The target is a DUF4286 family protein.

Target sequence: MLLVNTTYHVAAQSETVWTEWVKQMYIPAVTDSALLVNPKLFRLLVDEEPETKHYALQFEVADLETLEAWFEATGKTLQHSMGQVFKEEVLGFTTLMEQQPL

Starting nanobody (VHH), numbered sequentially along the chain: QVQLQESGGGLVQAGGSLRLSCAASGRLHPGAPMGWFRQAPGKEREFVAAINPGIGYIKYVDSVKGRFTISRDNSKNTVYLEMNSLKPEDTAVYYCGAVKSDSLFIRRESDYDYWGQGTQVTVSS

Structure prediction before any mutation:
């Protein structure tokens, strides 16, 4: 089980529009294939600059091969769409993490 | 904006080695994916290698596997291409590219937002 965590740097003026877009458009489109599941959206409580907000959007995926298949089929187009709508006002950076047994 | 500067090119005999560097300046995120492309005279720009350290992704074109190694120094925001066992067909201008946001598997020229000016590598037989 892998956790796909994307940290978004969101310009303050785009925060409301971006969070609504993510909840209503992006998350449903990502999870439609059932390859990425269990979406979670977090706002980071520490903001170093007042004009920039930080969010973490997480999904679970079975393995890297599944993530790559999803990206080629769907994910690339969705991330391009986010880039077209928000341009440099929203930038995301993804970390892939393996869940460890407790 | 982001500026990329390649260095380390030159003339080398077949079987030799070179190490290319690409330093990024400006507002590039330290974990941003980066890669190398090359363009031989009269040919299209070709994918060579890419690294996305956030997801553990490293990819090479088949013709360089086992000979080239891409690596990254996150503290300096610099990507390297260690080129060993060089062949005359490796002769090209080598370009560094970087992605500004959220592109996971970066193999195509269109995946990259920023480019350096290139560094010449010439491999003599």

All structures and outcomes described here are computed predictions, and none has been measured in the laboratory.

## Trial 1: G54S+I106L+R108E

G54S+I106L+R108E is predicted to impair binding, so the starting nanobody remains the parent sequence. In the parent, CDR2 residue G54 forms a backbone hydrogen bond with target L96. In CDR3, I106 makes no lasting contact, and R108 lies near the like charge of target K76. Glutamate at 108 should relieve that repulsion, but the variant cannot be placed reliably on the target, leaving the cause of the decline unclear.

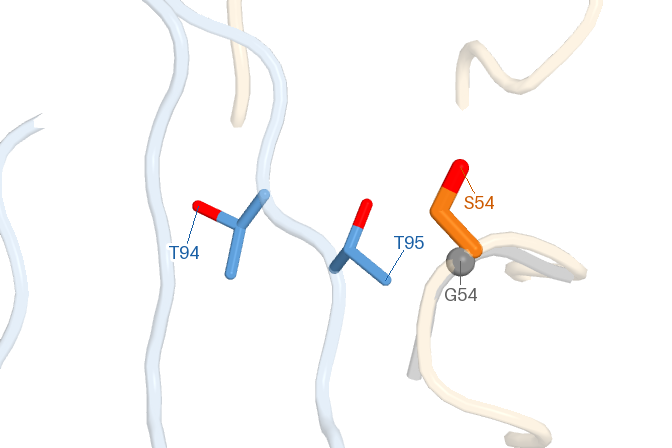
G54S beside target T94 and T95, with the old side chain in gray, the new one in orange and target residues in blue. Dashes in these pictures mark polar contacts in a single prediction; the discussion ignores those that don't recur across predictions.

## Trial 2: I55V+K100R

With I55V+K100R, predicted affinity is lower, and both mutations are dropped. The parent's I55 rests against target strand residues T94 and L96, while its K100 forms a salt bridge with target E88. Valine shortens the hydrophobic side chain, and arginine keeps the charge but changes its shape and reach. Either could spoil a close fit, though the variant's pose is too uncertain to tell.

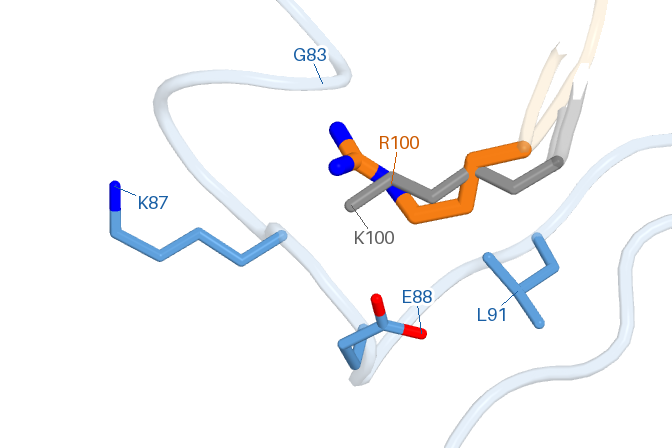
K100R with target G83, K87, E88 and L91.

## Trial 3: I55M+D102T+S103L

The combination I55M+D102T+S103L is predicted to impair binding and is set aside. Binder D102 hydrogen-bonds to target Q79 and T94 and pairs its backbone with target G92, whereas binder S103 only grazes target F71 and Q79. Threonine may not sustain the aspartate's side-chain bonds, and methionine may fit differently against target T94 and L96. No dependable pose is available to check either idea.

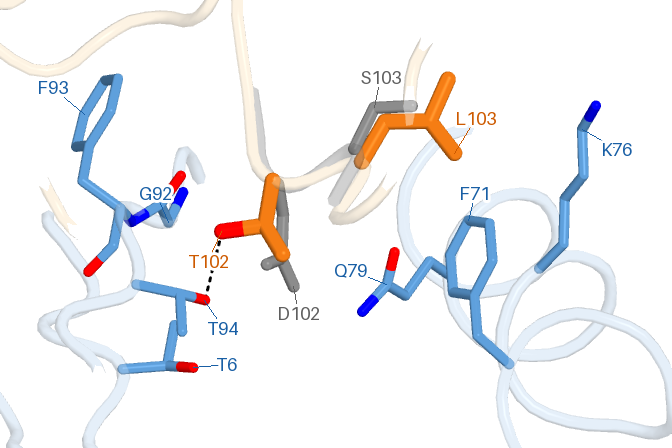
D102T+S103L among target F71, K76, Q79, G92 and T94.

## Trial 4: D102Y+R108N

Predicted affinity is higher with D102Y+R108N, which becomes the parent sequence. Binder Y102 gives up the aspartate's side-chain hydrogen bonds but keeps the backbone bond to target G92. It packs against target Y8, Q79, M82, G83, L91 and G92, and hydrogen-bonds to the backbone of target V90. Meanwhile, R108N removes a positive charge beside target K76. Broader packing and reduced repulsion are both plausible contributors.

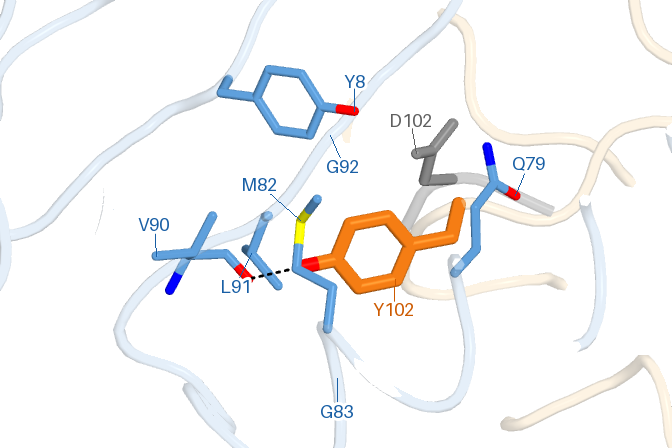
D102Y with target Y8, Q79, M82, G83 and V90 through G92.

## Trial 5: N108F+D111E

N108F+D111E lowers predicted affinity, and the parent sequence stands. Binder D111 forms a salt bridge with target K76, but the longer E111 only brushes target F71 and K76. At binder position 108, phenylalanine makes little more contact than asparagine, skimming target E72 and K76. The lost salt bridge is a likely cost, and it illustrates that keeping a charge does not guarantee keeping its partner.

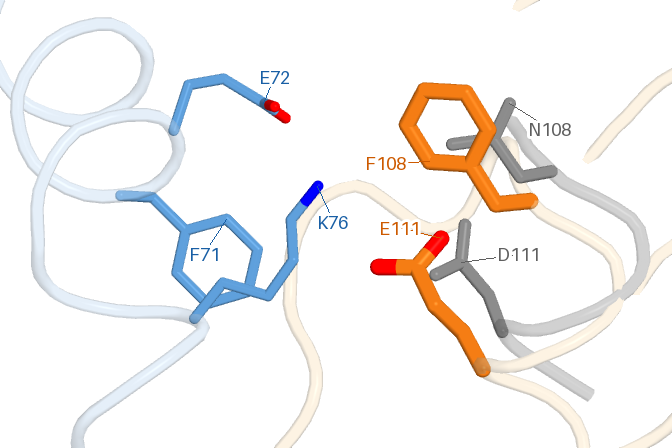
N108F+D111E near target F71, E72 and K76.

## Trial 6: R27S+I55V+F105L

R27S+I55V+F105L is predicted to impair binding severely and is discarded. In the parent, R27 in CDR1 forms a salt bridge with target E49, I55 covers target T94 and L96, and F105 lies against target helix residues L64, L67, E68 and F71. The mutations remove the charge and shrink both hydrophobic side chains. Several parts of the interface may weaken together, but the variant has no trustworthy pose to show this.

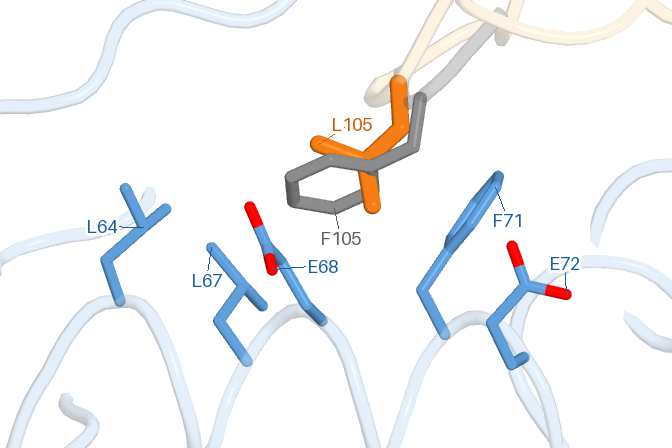
F105L with target L64, L67, E68, F71 and E72.

## Trial 7: Y102R+R107H

For Y102R+R107H, predicted affinity is lower, so neither mutation is kept. Binder R102 preserves the hydrogen bonds to the backbones of target V90 and G92, but its packing dwindles to target Q79. Binder R107 forms salt bridges with target E68 and E72, whereas the shorter, mostly neutral histidine scarcely reaches E72. Lost packing and lost charge pairing probably both matter.

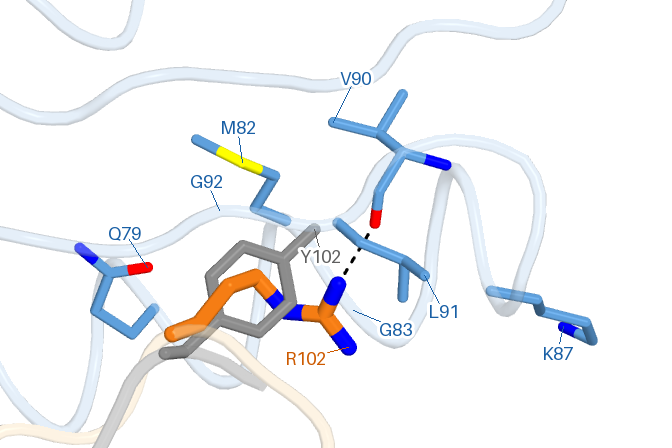
Y102R alongside target Q79, M82, V90, L91 and G92.

## Trial 8: I55R+S101N

Predicted affinity is much lower with I55R+S101N, leaving the parent sequence unchanged. Binder S101 sits against target L91 and hydrogen-bonds to the backbone of target G92, an arrangement that may leave little room for asparagine. I55R introduces a long, charged side chain where isoleucine meets target T94 and L96. Both are possible mismatches, although the variant's position on the target is unresolved.

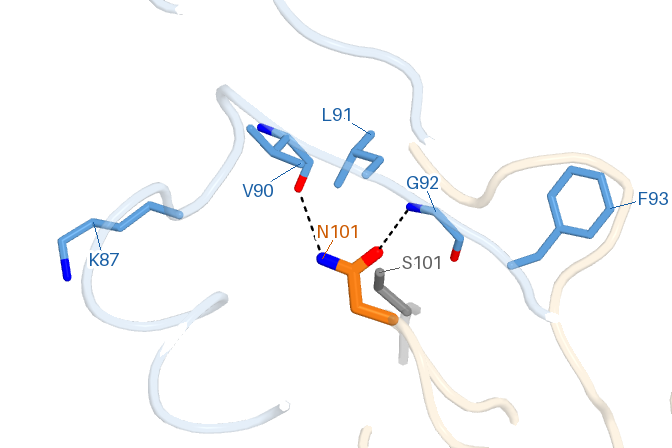
S101N with target K87 and V90 through F93.

## Trial 9: K100H+S103N+L104S

K100H+S103N+L104S is predicted to impair binding greatly and is not carried forward. The parent's K100 packs against target E88 and L91 and pairs with the charge of E88. Binder L104 contacts target F71 and T94, while binder S103 remains marginal. Histidine would probably weaken the salt bridge, and serine would remove hydrophobic bulk between the target's helix and strand. This reasoning rests on the parent, because the variant yields no reliable pose.

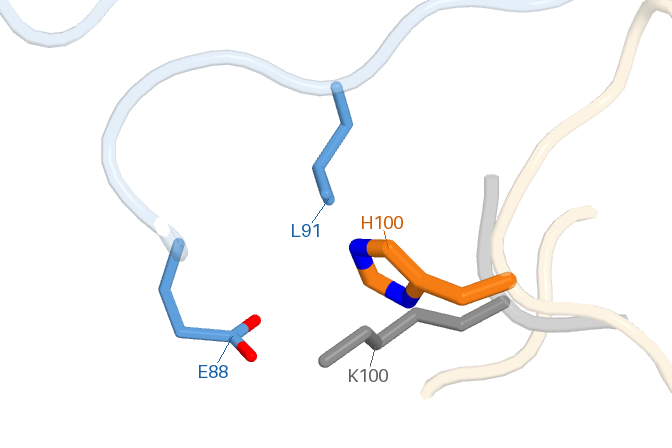
K100H near target E88 and L91, with the variant laid onto the parent's pose.

## Trial 10: H29F+G31I

H29F+G31I is predicted to improve binding, and both CDR1 mutations enter the parent sequence. Where binder H29 packs only against target F93, F29 also reaches target H9, L91 and G92. Binder I31 adds packing against target F93, where glycine has no steady contact. Elsewhere, binder Y102 exchanges its hydrogen bond to target V90 for bonds to Q79 and G83. Fuller hydrophobic coverage of the target's strands likely explains the gain, though the mutations' shares cannot be separated.

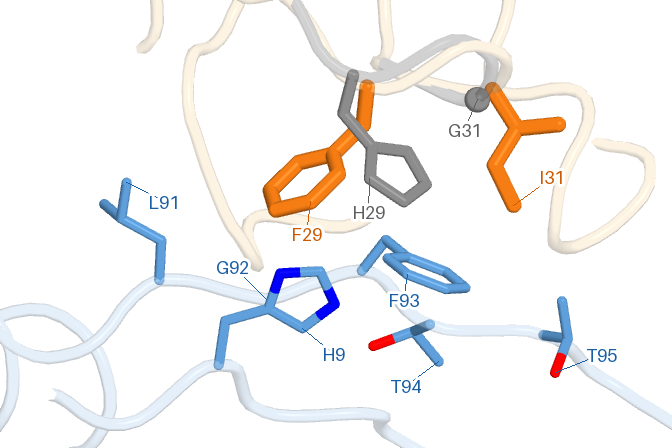
H29F+G31I with target H9 and L91 through T95.

## Trial 11: Y102D+S110D

Y102D+S110D gives lower predicted affinity and is dropped. Binder D102 recovers its original hydrogen bonds to target Q79 and T94, but the tyrosine's packing against target Y8, Q79, M82 and L91 disappears. Binder S110 has no steady contact, and D110 only grazes target K76. Although binder L104 gains contact with target L67, the new interactions apparently fail to make up for the aromatic ring.

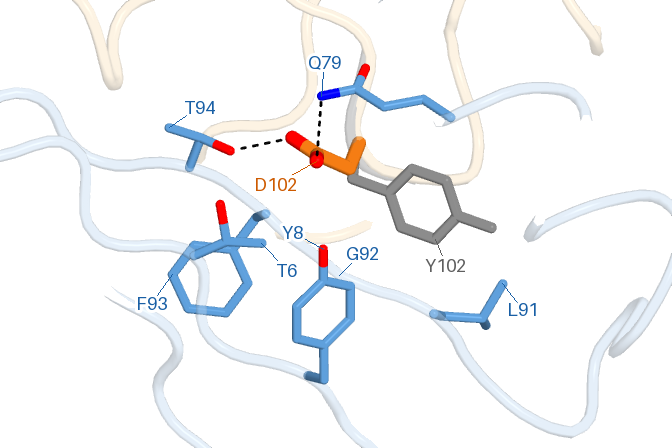
Y102D among target Y8, Q79, L91, G92 and T94.

## Trial 12: F29H+Y102D

The double reversion F29H+Y102D is predicted to impair binding, and the parent sequence is retained. Binder H29 keeps contact with target F93 but loses H9, L91 and G92. Binder D102 holds the backbone bond to target G92 and engages F93 and T94, without the tyrosine's broad packing. The decline is consistent with reduced coverage of the target at both positions.

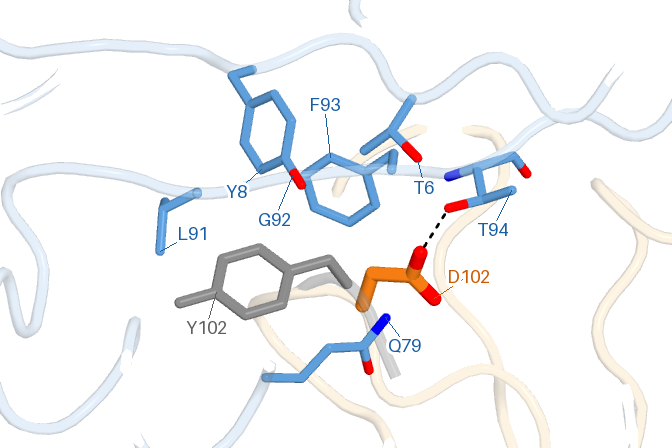
Y102D beside target Y8, Q79 and L91 through T94.

## Trial 13: Y102D+S103F+I106P

With Y102D+S103F+I106P, predicted affinity is higher, and this variant becomes the parent sequence. Binder F103 packs against target helix residues F71, K76 and H80, where serine only brushes F71 and Q79. Binder D102 loses the tyrosine's reach but keeps its backbone bond to target G92, and binder L104 gains target L67.

Since the other variants carrying Y102D fare worse, the new ring at 103 is the likeliest source of the gain. Neither isoleucine nor proline at binder position 106 makes steady contact, but proline could contribute by restricting the loop's shape.

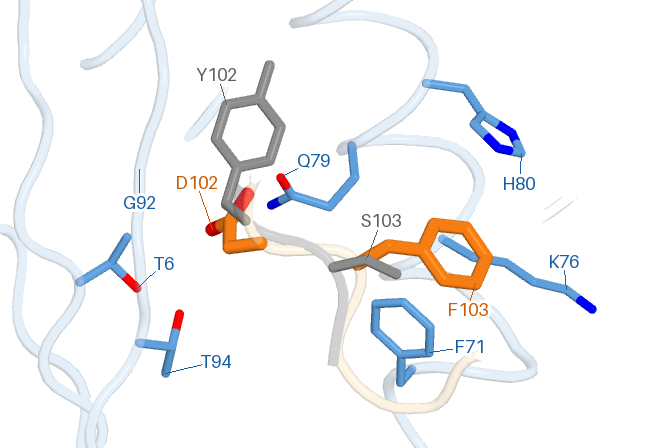
Y102D+S103F with target F71, K76, Q79, H80, G92 and T94.

## Trial 14: I55L+G56S+F105K

I55L+G56S+F105K sharply lowers predicted affinity and is rejected. The parent's F105 occupies a largely hydrophobic patch formed by target L64, L67, E68 and F71, where burying a lysine could be costly despite the nearby glutamate. The other mutations alter binder I55, which meets target T94 and L96, and binder G56, which skims target L64. With the variant's pose uncertain, F105K is a reasonable suspect but cannot be singled out.

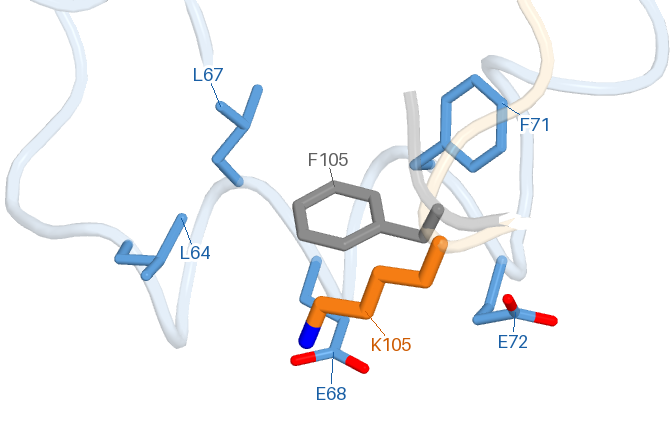
F105K near target L64, L67, E68, F71 and E72, with the variant overlaid on the parent's pose.

## Trial 15: G54S+V99E

G54S+V99E is predicted to impair binding substantially, so the parent sequence stays. Binder S54 hydrogen-bonds to the backbone of target T94, replacing glycine's backbone pairing with target L96. Binder F29 loses target L91 and G92, while binder D102 gains contacts with target Q79 and T94, suggesting that the interface shifts. Neither valine nor glutamate at binder position 99 contacts the target steadily, so any effect of V99E is not explained by direct contacts.

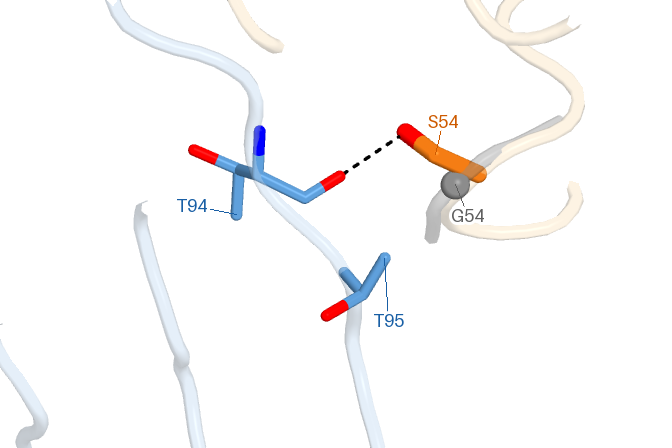
G54S next to target T94 and T95.

## Trial 16: F29H+I31G+G54S

Predicted affinity is far lower for F29H+I31G+G54S, which is not adopted. Binder H29 retains only target F93, G31 loses contact, and S54 skims target T94 through L96 without the backbone bond. Binder K100 also stops packing against target E88, and binder S101 loses its hold on target L91 and G92. New contacts from binder Y57 and D102 apparently cannot offset this loosening along the strand.

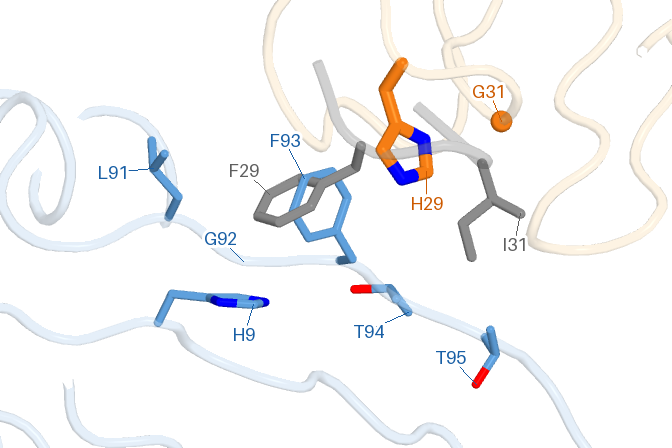
F29H+I31G with target H9 and L91 through T95.

## The resulting design

The best design is the parent sequence from trial 13, with much higher predicted affinity than the starting nanobody and a confidently modelled interface. It carries H29F+G31I+S103F+I106P+R108N, and position 102 is back to its original aspartate.

Final sequence: QVQLQESGGGLVQAGGSLRLSCAASGRLFPIAPMGWFRQAPGKEREFVAAINPGIGYIKYVDSVKGRFTISRDNSKNTVYLEMNSLKPEDTAVYYCGAVKSDFLFPRNESDYDYWGQGTQVTVSS

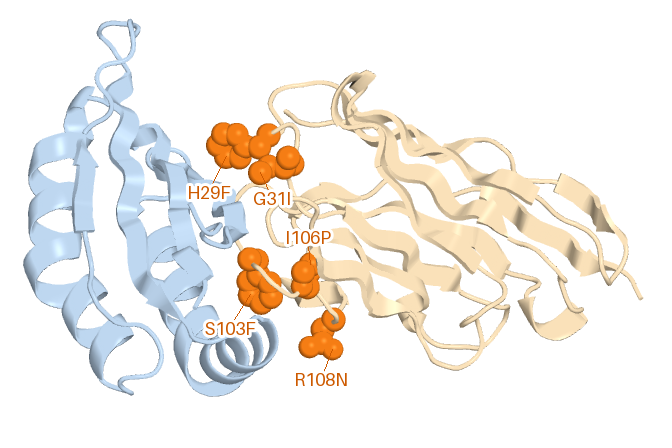
The whole final complex, with the target in pale blue, the binder in pale orange and side chains that differ from the start as orange spheres.

## What the predictions favor

The predictions favor hydrophobic coverage of both the target's L91 to L96 strand and its neighboring helical surface. On the strand, this means phenylalanine at binder position 29 and branched aliphatic side chains at 31 and 55. On the helical side, it means aromatic rings at binder positions 103 and 105, with leucine at 104 spanning helix and strand. Tyrosine appears preferable at binder position 102 while 103 is serine, but aspartate is accommodated alongside F103. Pairing Y102 with F103 remains untested.

The favored polar contacts are backbone hydrogen bonds from binder G54 and D102 to target L96 and G92 respectively, supported by the small hydroxyl side chain of binder S101. Positive charges suit binder position 100, facing target E88, and position 107, facing target E68 and E72. Neutral asparagine at binder position 108 avoids repulsion from target K76.

The predictions argue against serine at binder position 54, replacing I55, shrinking or charging F105, making L104 polar, or breaking the salt bridges. Each of these mutations appears only in combination with others, so the cautions are inferences about which contacts to preserve.